# Mutating a minibinder against a Gemella methylated-DNA--protein-cysteine methyltransferase

Target methyltransferase: MYYCTYKSKIGLLYLISDGESLIGCYLEGQKYFPNNIDNYYLNEELSILAKSKDWLEKYFNGENPSIDEIPLNYIGTEFRKKVWEVLKDISYGELVTYKHIAEKIAKAKGLETMSAQAVGGAVGHNPLLIFIPCHRVIGVDGSLTGYAAGLENKRFLLNLESDNNHY

Starting 87-residue binder: VDFIDTSKFSEKELREIFLDMFGKELSDEIFKKAVEMQRKFYKRYKGVSDEEFLKEYLKEGEDYSEEEPFFVYDESKGDFVLKRKSQ

In silico complex, binder last:
Amino acid sequence: MYYCTYKSKIGLLYLISDGESLIGCYLEGQKYFPNNIDNYYLNEELSILAKSKDWLEKYFNGENPSIDEIPLNYIGTEFRKKVWEVLKDISYGELVTYKHIAEKIAKAKGLETMSAQAVGGAVGHNPLLIFIPCHRVIGVDGSLTGYAAGLENKRFLLNLESDNNHY
Amino acid sequence: VDFIDTSKFSEKELREIFLDMFGKELSDEIFKKAVEMQRKFYKRYKGVSDEEFLKEYLKEGEDYSEEEPFFVYDESKGDFVLKRKSQ
């Protein structure tokens, strides 16, 4: 496992790769920050990590870089992976509810319904902060509710996208 | 309001979902109670709106977050109970 850091407007981001794909993006001090990052190799020149830093630079400059430029590899339970794949499709500057995500999961699995509470658990374990846009998921009442990197940072990202969203 | 149709998931899947949902690994005894609670409430509240469900559990004007678990394990009762914001 390889890593590098990116100094962002929300703090120090850790980027993690298996060598070919991005497998992690974490804010220093966030909930669920990986315990074993000291065992990873610092490599600022690794192609995937350099691309991911460039992607973040564009994003924080108010651009909407395509997530398709960055090969992602999900590490997690099958349920978590399904939820993260649905999150990936939320458009820049768009807001959706946990209930909306649960409805998408139900449809994808051939279920009549799915629990928003179960989905909320998986959303909170997003290993790819910003690249998988869990910050775009809110409560039905418009409340921000939760975010692994903290609600202040969630609001910052939403305001950044709102200020720069073009149809 | 939608609970989990536990008949559509393996035990392994349910344990993983419940770990995320409740924030801890459940013992076999508590896991079986969680499965039973979800199964019962899935059937009971199928087609019931969130508004109708919450009328039983919230005083007028109180907030409720649908992304939080509706149930918590109560050690004194040895079972899951409905989580209430004001009771």

The site centred on two stretches of the target, Thr77 to Arg80 and Lys109 to His125. The binder's first helix lay against their helical parts, while its loops reached target residues including Leu111, Glu112, Met114 and Gln117.

All structures and outcomes here came from computation, and none was measured. Each trial was compared with the reference, meaning the best design up to that point.

## Trial 1: Asp20His

Binder Asp20, in helix 1, formed a salt bridge with target Arg80 and lay against Gly121 and His125. With histidine there, the modelled interaction became much weaker, and the mutation was dropped. No reliable pose emerged, plausibly because a bulky, mostly neutral ring could not replace a small carboxylate beside arginine.

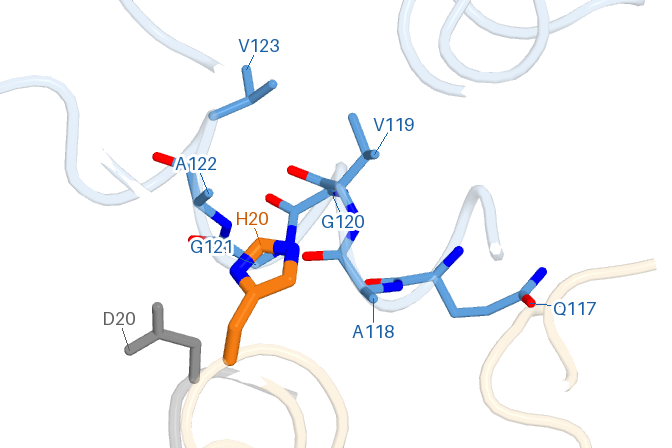
Asp20His overlaid on the earlier pose near target Gln117 to Val123, with the old side chain gray, the new one orange and target residues blue. Dashes in these pictures mark polar contacts in a single prediction; the text counts only contacts that most of the models share.

## Trial 2: Glu66Gly

The binder's loop residue Glu66 touched target Val140 and made a backbone hydrogen bond to Gln117. Glycine strengthened the modelled interaction, and this variant became the reference.

Gly66 only grazed target Asp141, but the pose shifted. Among other changes, binder Asp2 gained a salt bridge to target Lys99, and binder Phe3 a backbone hydrogen bond to target Thr113. A more flexible loop may have let the binder settle better.

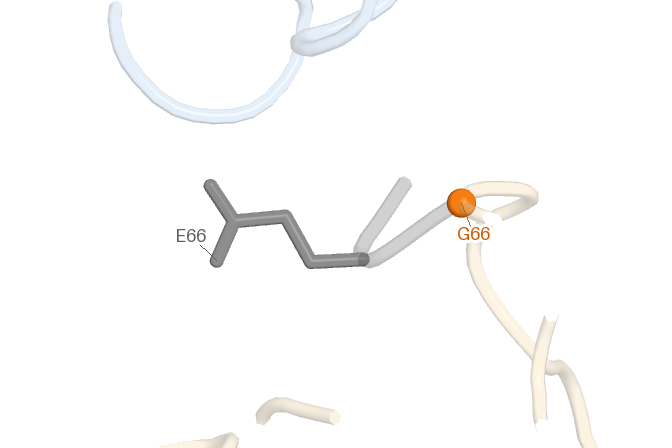
Glu66Gly, with the old binder overlaid on the new pose and no target residue near enough to draw.

## Trial 3: Glu16Leu

In binder helix 1, Glu16 rested on target Thr77 and hydrogen-bonded to the backbone of Glu78. The modelled interaction was far weaker with leucine, so glutamate stayed. The variant could not be placed with confidence. Leucine's side chain cannot accept a hydrogen bond, which probably cost an anchor at the start of this target helix.

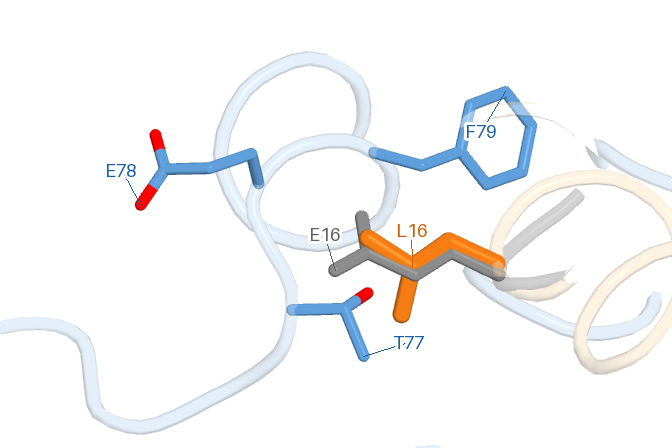
Glu16Leu superimposed on the earlier pose, beside target Thr77, Glu78 and Phe79.

## Trial 4: Ile17Pro

Ile17, next along the binder helix, contacted target Phe79. Proline weakened the modelled interaction greatly and was not kept. It touched target Phe79, Met114 and Ala118, although binder Lys8 lost target Leu111. Proline lacks the amide hydrogen a helix relies on, so backbone strain likely outweighed the added contacts.

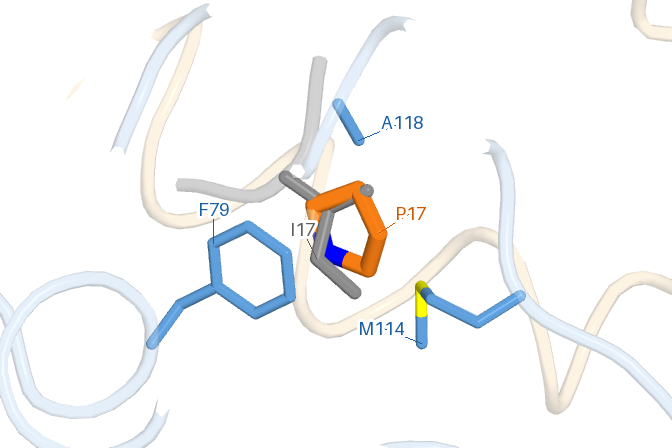
Ile17Pro with target Phe79, Met114 and Ala118.

## Trial 5: Ile4Ser

Ile4, in the binder's N-terminal loop, sat against target Met114 and Ser115. The modelled interaction got weaker, leaving the reference unchanged. Serine only brushed Ser115. The lost hydrophobic contact apparently mattered more than a new hydrogen bond from binder Glu16 to the backbone of target Phe79.

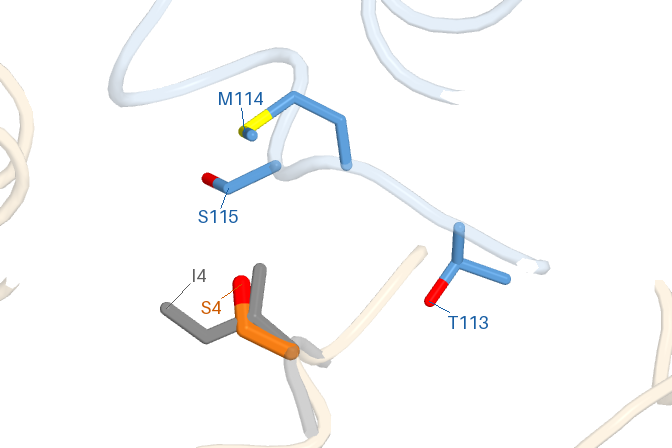
Ile4Ser with target Thr113, Met114 and Ser115.

## Trial 6: Glu16Ile, Met21Ile and Lys85His

Binder Glu16 engaged target Thr77 and Glu78. Met21, in the same helix, lay against target Gln117 and Ala118, with a backbone hydrogen bond to the former. The binder's loop residue Lys85 scarcely reached target Thr145.

Together, the mutations gave a much weaker modelled interaction and were discarded. There was no dependable pose. Losing the glutamate echoed trial 3, but its share of the cost could not be separated.

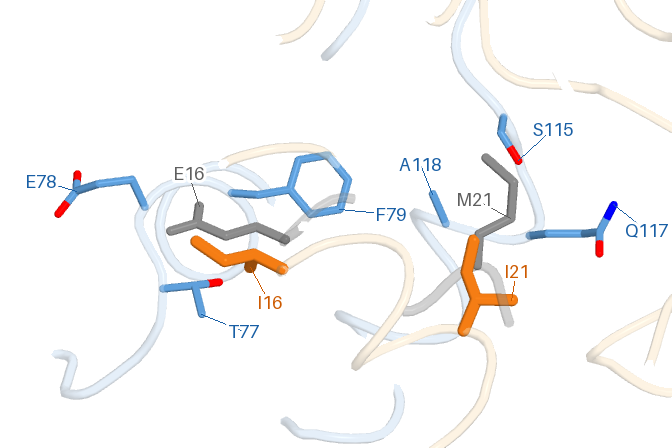
Met21Ile and Glu16Ile with target Thr77 to Phe79, Ser115, Gln117 and Ala118.

## Trial 7: Asp20Gln

In the reference, binder Asp20 paired with target Arg80, enclosed by Phe79, Ala118, Gly121 and Ala122. Glutamine left the modelled interaction far weaker, and aspartate was retained. No trustworthy pose was found, suggesting that a longer, neutral side chain fitted poorly even though it was polar.

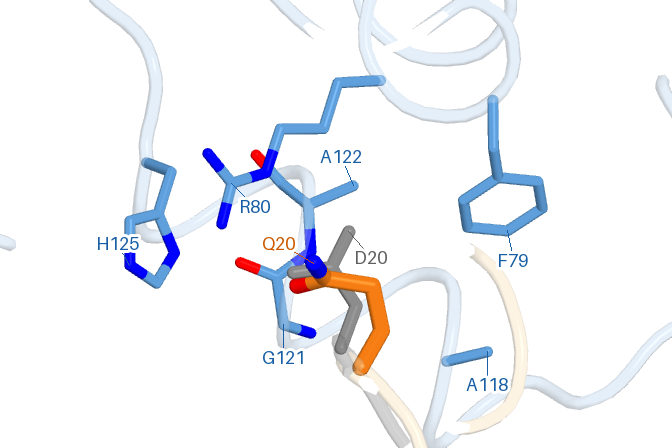
Asp20Gln among target Phe79, Arg80, Ala118, Gly121, Ala122 and His125.

## Trial 8: Phe70Tyr

Phe70, in a binder loop, leaned on target Gln117. The modelled interaction grew stronger, and Tyr70 joined Gly66 in the reference.

Tyrosine kept the same contact, with no evident target partner for its hydroxyl. Binder Asp2, Ile4 and Phe9 regained their starting contacts with target Thr113, Ala118 and Lys109, respectively, while those gained in trial 2 disappeared. This exchange did not clearly explain the improvement.

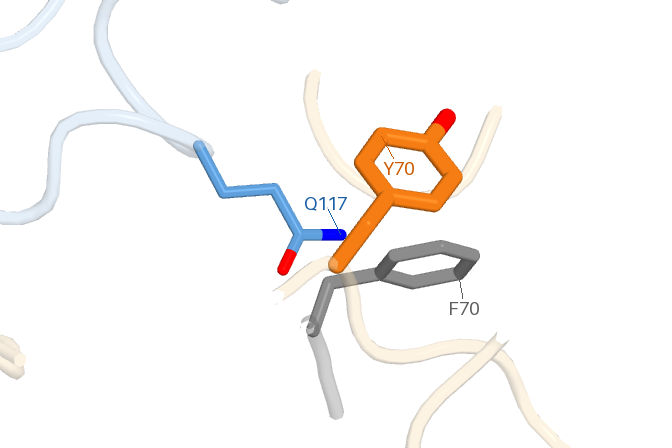
Phe70Tyr beside target Gln117.

## Trial 9: Lys46Glu, Glu68Pro and Phe71Tyr

In the binder's loops, Lys46 formed a salt bridge with target Glu112, and Glu68 touched target Val140. The strand residue Phe71 made a backbone hydrogen bond to target Gln117. This combination sharply weakened the modelled interaction and was set aside.

Glu46 had no lasting target contact, Pro68 grazed target Ala116, and Tyr71 kept the backbone bond. Repulsion from Glu112 or a stiffened loop could have contributed, but neither was tested alone.

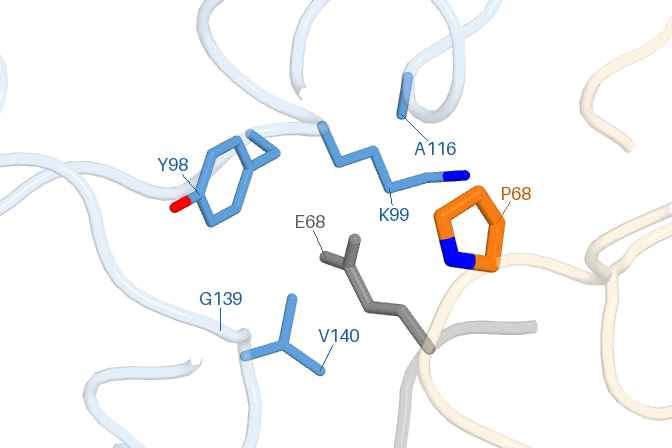
Glu68Pro with target Tyr98, Lys99, Ala116, Gly139 and Val140.

## Trial 10: Asp2Ser, Asp20Lys and Tyr70Leu

Binder Asp2 touched target Thr113, Asp20 paired with target Arg80, and Tyr70 met target Gln117. The result was a far weaker modelled interaction, so the reference stood. No reliable pose was obtained. Placing lysine's positive charge near Arg80 was the likeliest cause, though the other mutations may have added to it.

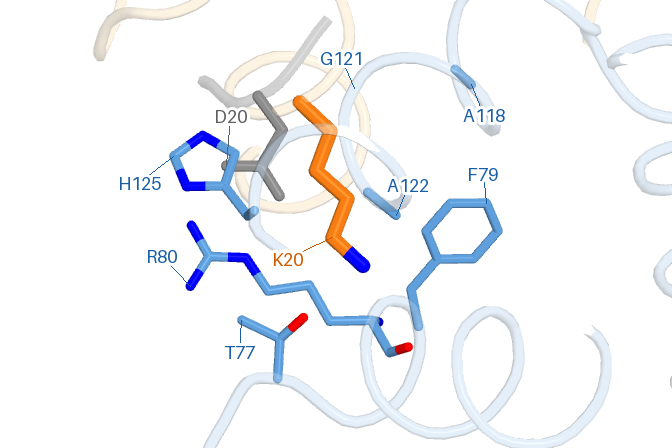
Asp20Lys overlaid on the earlier pose, near target residues including Phe79, Arg80 and His125.

## Trial 11: Lys46Val, Glu67Leu and Tyr70Phe

All three positions lay in binder loops. Lys46 paired with target Glu112, Glu67 skimmed target Asp141, and Tyr70 rested on target Gln117. The modelled interaction became stronger. The new reference carried Val46, Gly66 and Leu67, with position 70 back to phenylalanine.

Val46 hardly reached Glu112, Leu67 had no consistent target contact, and Phe70 still met Gln117. Binder Asp2 gained a hydrogen bond to the backbone of target Ala116, and Phe3 recovered its bond to target Thr113. Both bonds had also appeared in trial 9, so they did not guarantee a gain. No single mutation could be credited, but the Lys46 salt bridge was dispensable in this setting.

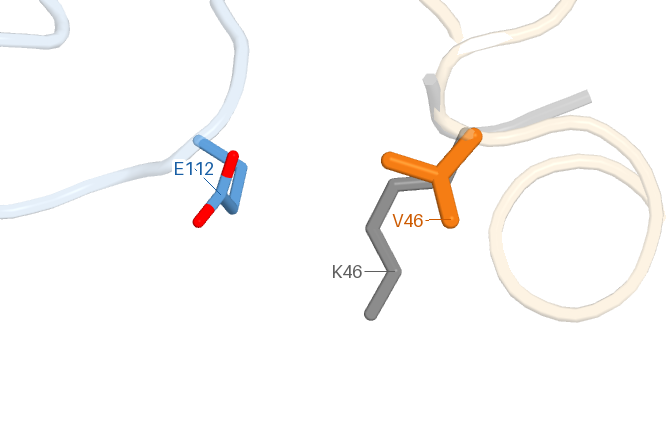
Lys46Val beside target Glu112.

## Trial 12: Asp2Ile, Phe9Val and Glu16Leu

Binder Asp2 contacted target Ser115 and Ala116, and the loop residue Phe9 covered target Leu111 and Met114. Binder Glu16 bonded to the backbone of target Glu78 and Phe79. The modelled interaction weakened greatly, and none of the three was kept.

Ile2 lay along target Thr113 to Ser115 without the Ala116 bond, Val9 lost Met114, and Leu16 touched only Thr77. Since Glu16Leu had been very costly alone, it probably accounted for much of the loss.

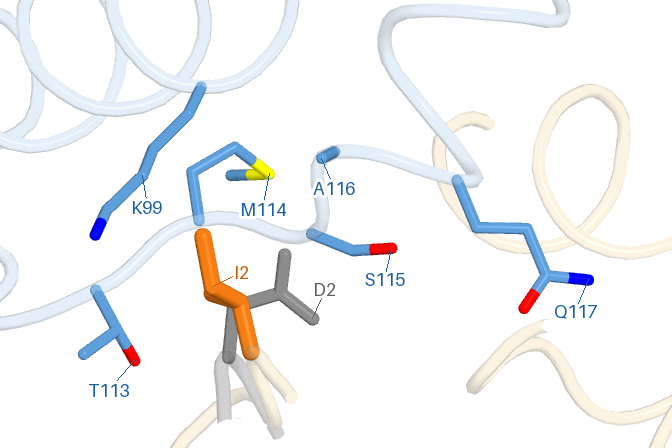
Asp2Ile with target Lys99 and Thr113 to Gln117.

## Trial 13: Phe70Leu

The ring of binder Phe70 lay on target Gln117. Leucine gave a weaker modelled interaction and was not adopted. It still touched Gln117, while binder Asp2 traded target Ser115 and Ala116 for Lys99. A flat aromatic face, which phenylalanine and tyrosine both offer, may suit the glutamine better.

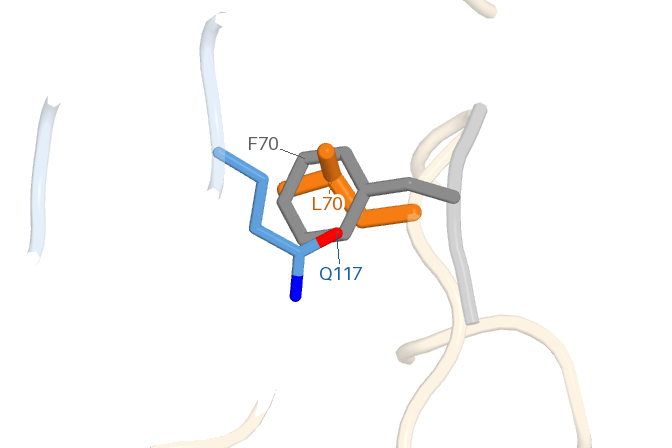
Phe70Leu beside target Gln117.

## Trial 14: Met21His

Binder Met21 nestled against target Gln117 and Ala118, its backbone bonding to Gln117. With histidine, the modelled interaction was much weaker, so methionine remained.

His21 kept both neighbours and hydrogen-bonded to target Ser115, but the backbone bonds to Gln117 from binder positions 21 and 71 vanished. The rigid, polar ring likely fitted less well than flexible methionine.

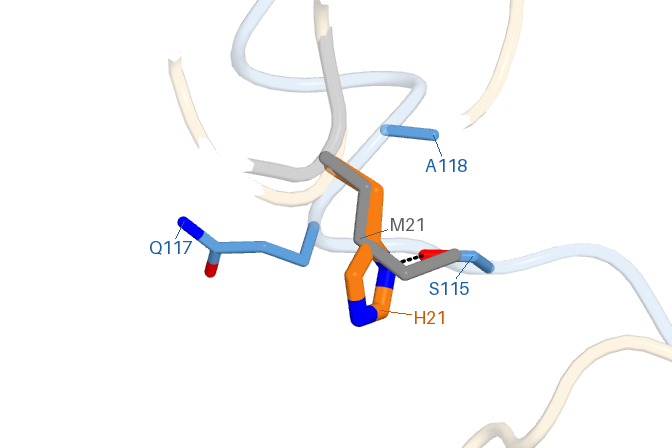
Met21His with target Ser115, Gln117 and Ala118.

## Trial 15: Asp2Ser, Phe3Trp and Asp20Glu

Binder Asp2 bonded to the backbone of target Ala116, Phe3 made its backbone bond to target Thr113, and Asp20 paired with target Arg80. The modelled interaction came out far weaker, and the reference held.

Ser2 lost the Ala116 bond, while Trp3 kept the bond to Thr113. Glu20 preserved the salt bridge and added a hydrogen bond to the backbone of target Ala122. These contacts did not explain so large a drop. Crowding by the longer glutamate was possible, but was not isolated.

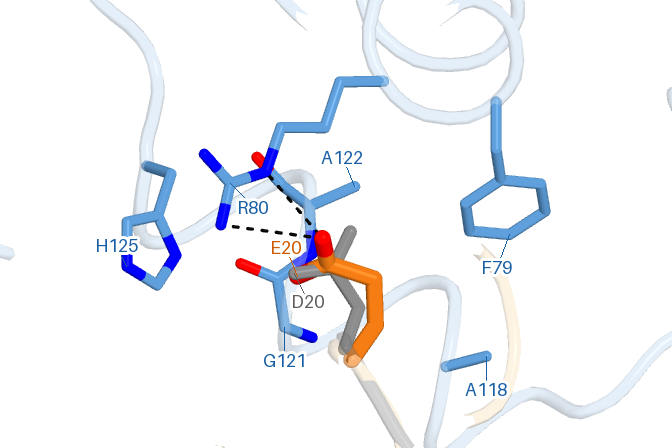
Asp20Glu among target Phe79, Arg80, Ala118, Gly121, Ala122 and His125.

## Trial 16: Phe71Leu

Phe71, in the binder's first strand, held target Gln117 through a backbone hydrogen bond. Leucine weakened the modelled interaction and was dropped. It made no stable target contact, suggesting that the ring had helped position the backbone. Tyrosine had likewise preserved that bond in trial 9.

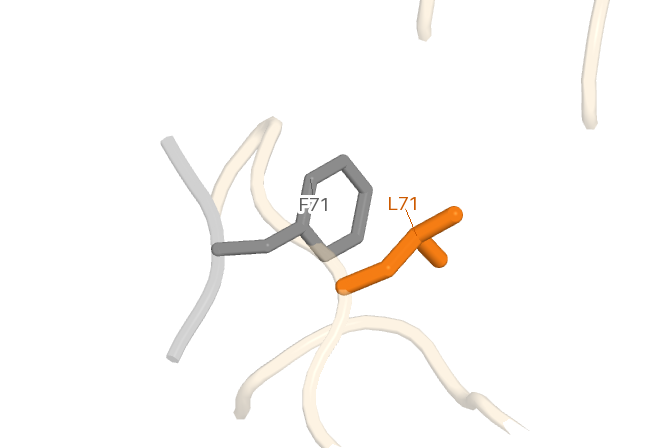
Phe71Leu, with no target residue near enough to draw.

## The final design: Lys46Val, Glu66Gly and Glu67Leu

The best design came from trial 11, with a confidently predicted interface and a modelled interaction far stronger than at the start.

Final sequence: VDFIDTSKFSEKELREIFLDMFGKELSDEIFKKAVEMQRKFYKRYVGVSDEEFLKEYLKEGEDYSGLEPFFVYDESKGDFVLKRKSQ

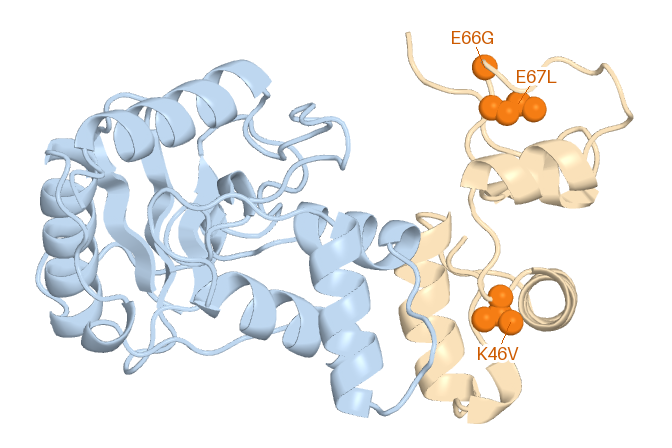
The whole final complex, with the target pale blue, the binder pale orange and side chains that differ from the start as orange spheres.

## What this target wants from a binder

The predictions favored keeping the contact face of binder helix 1. That meant Glu16 for the backbone of target Glu78 and Phe79, a helix-compatible hydrophobe at 17 for target Phe79, the short acid Asp20 for target Arg80, and flexible Met21 for target Gln117 and Ala118.

Around that core, they favored hydrophobic Ile4 near target Met114 and aromatic rings at binder positions 70 and 71 near target Gln117. The retained gains lay in loops with little direct contact: glycine at 66, and valine at 46 with leucine at 67, a pair only tested together.

The predictions disfavored replacing Asp20, making position 16 hydrophobic, or putting proline at 17, histidine at 21, serine at 4 or leucine at 70 or 71, even when the mutation brought new contacts.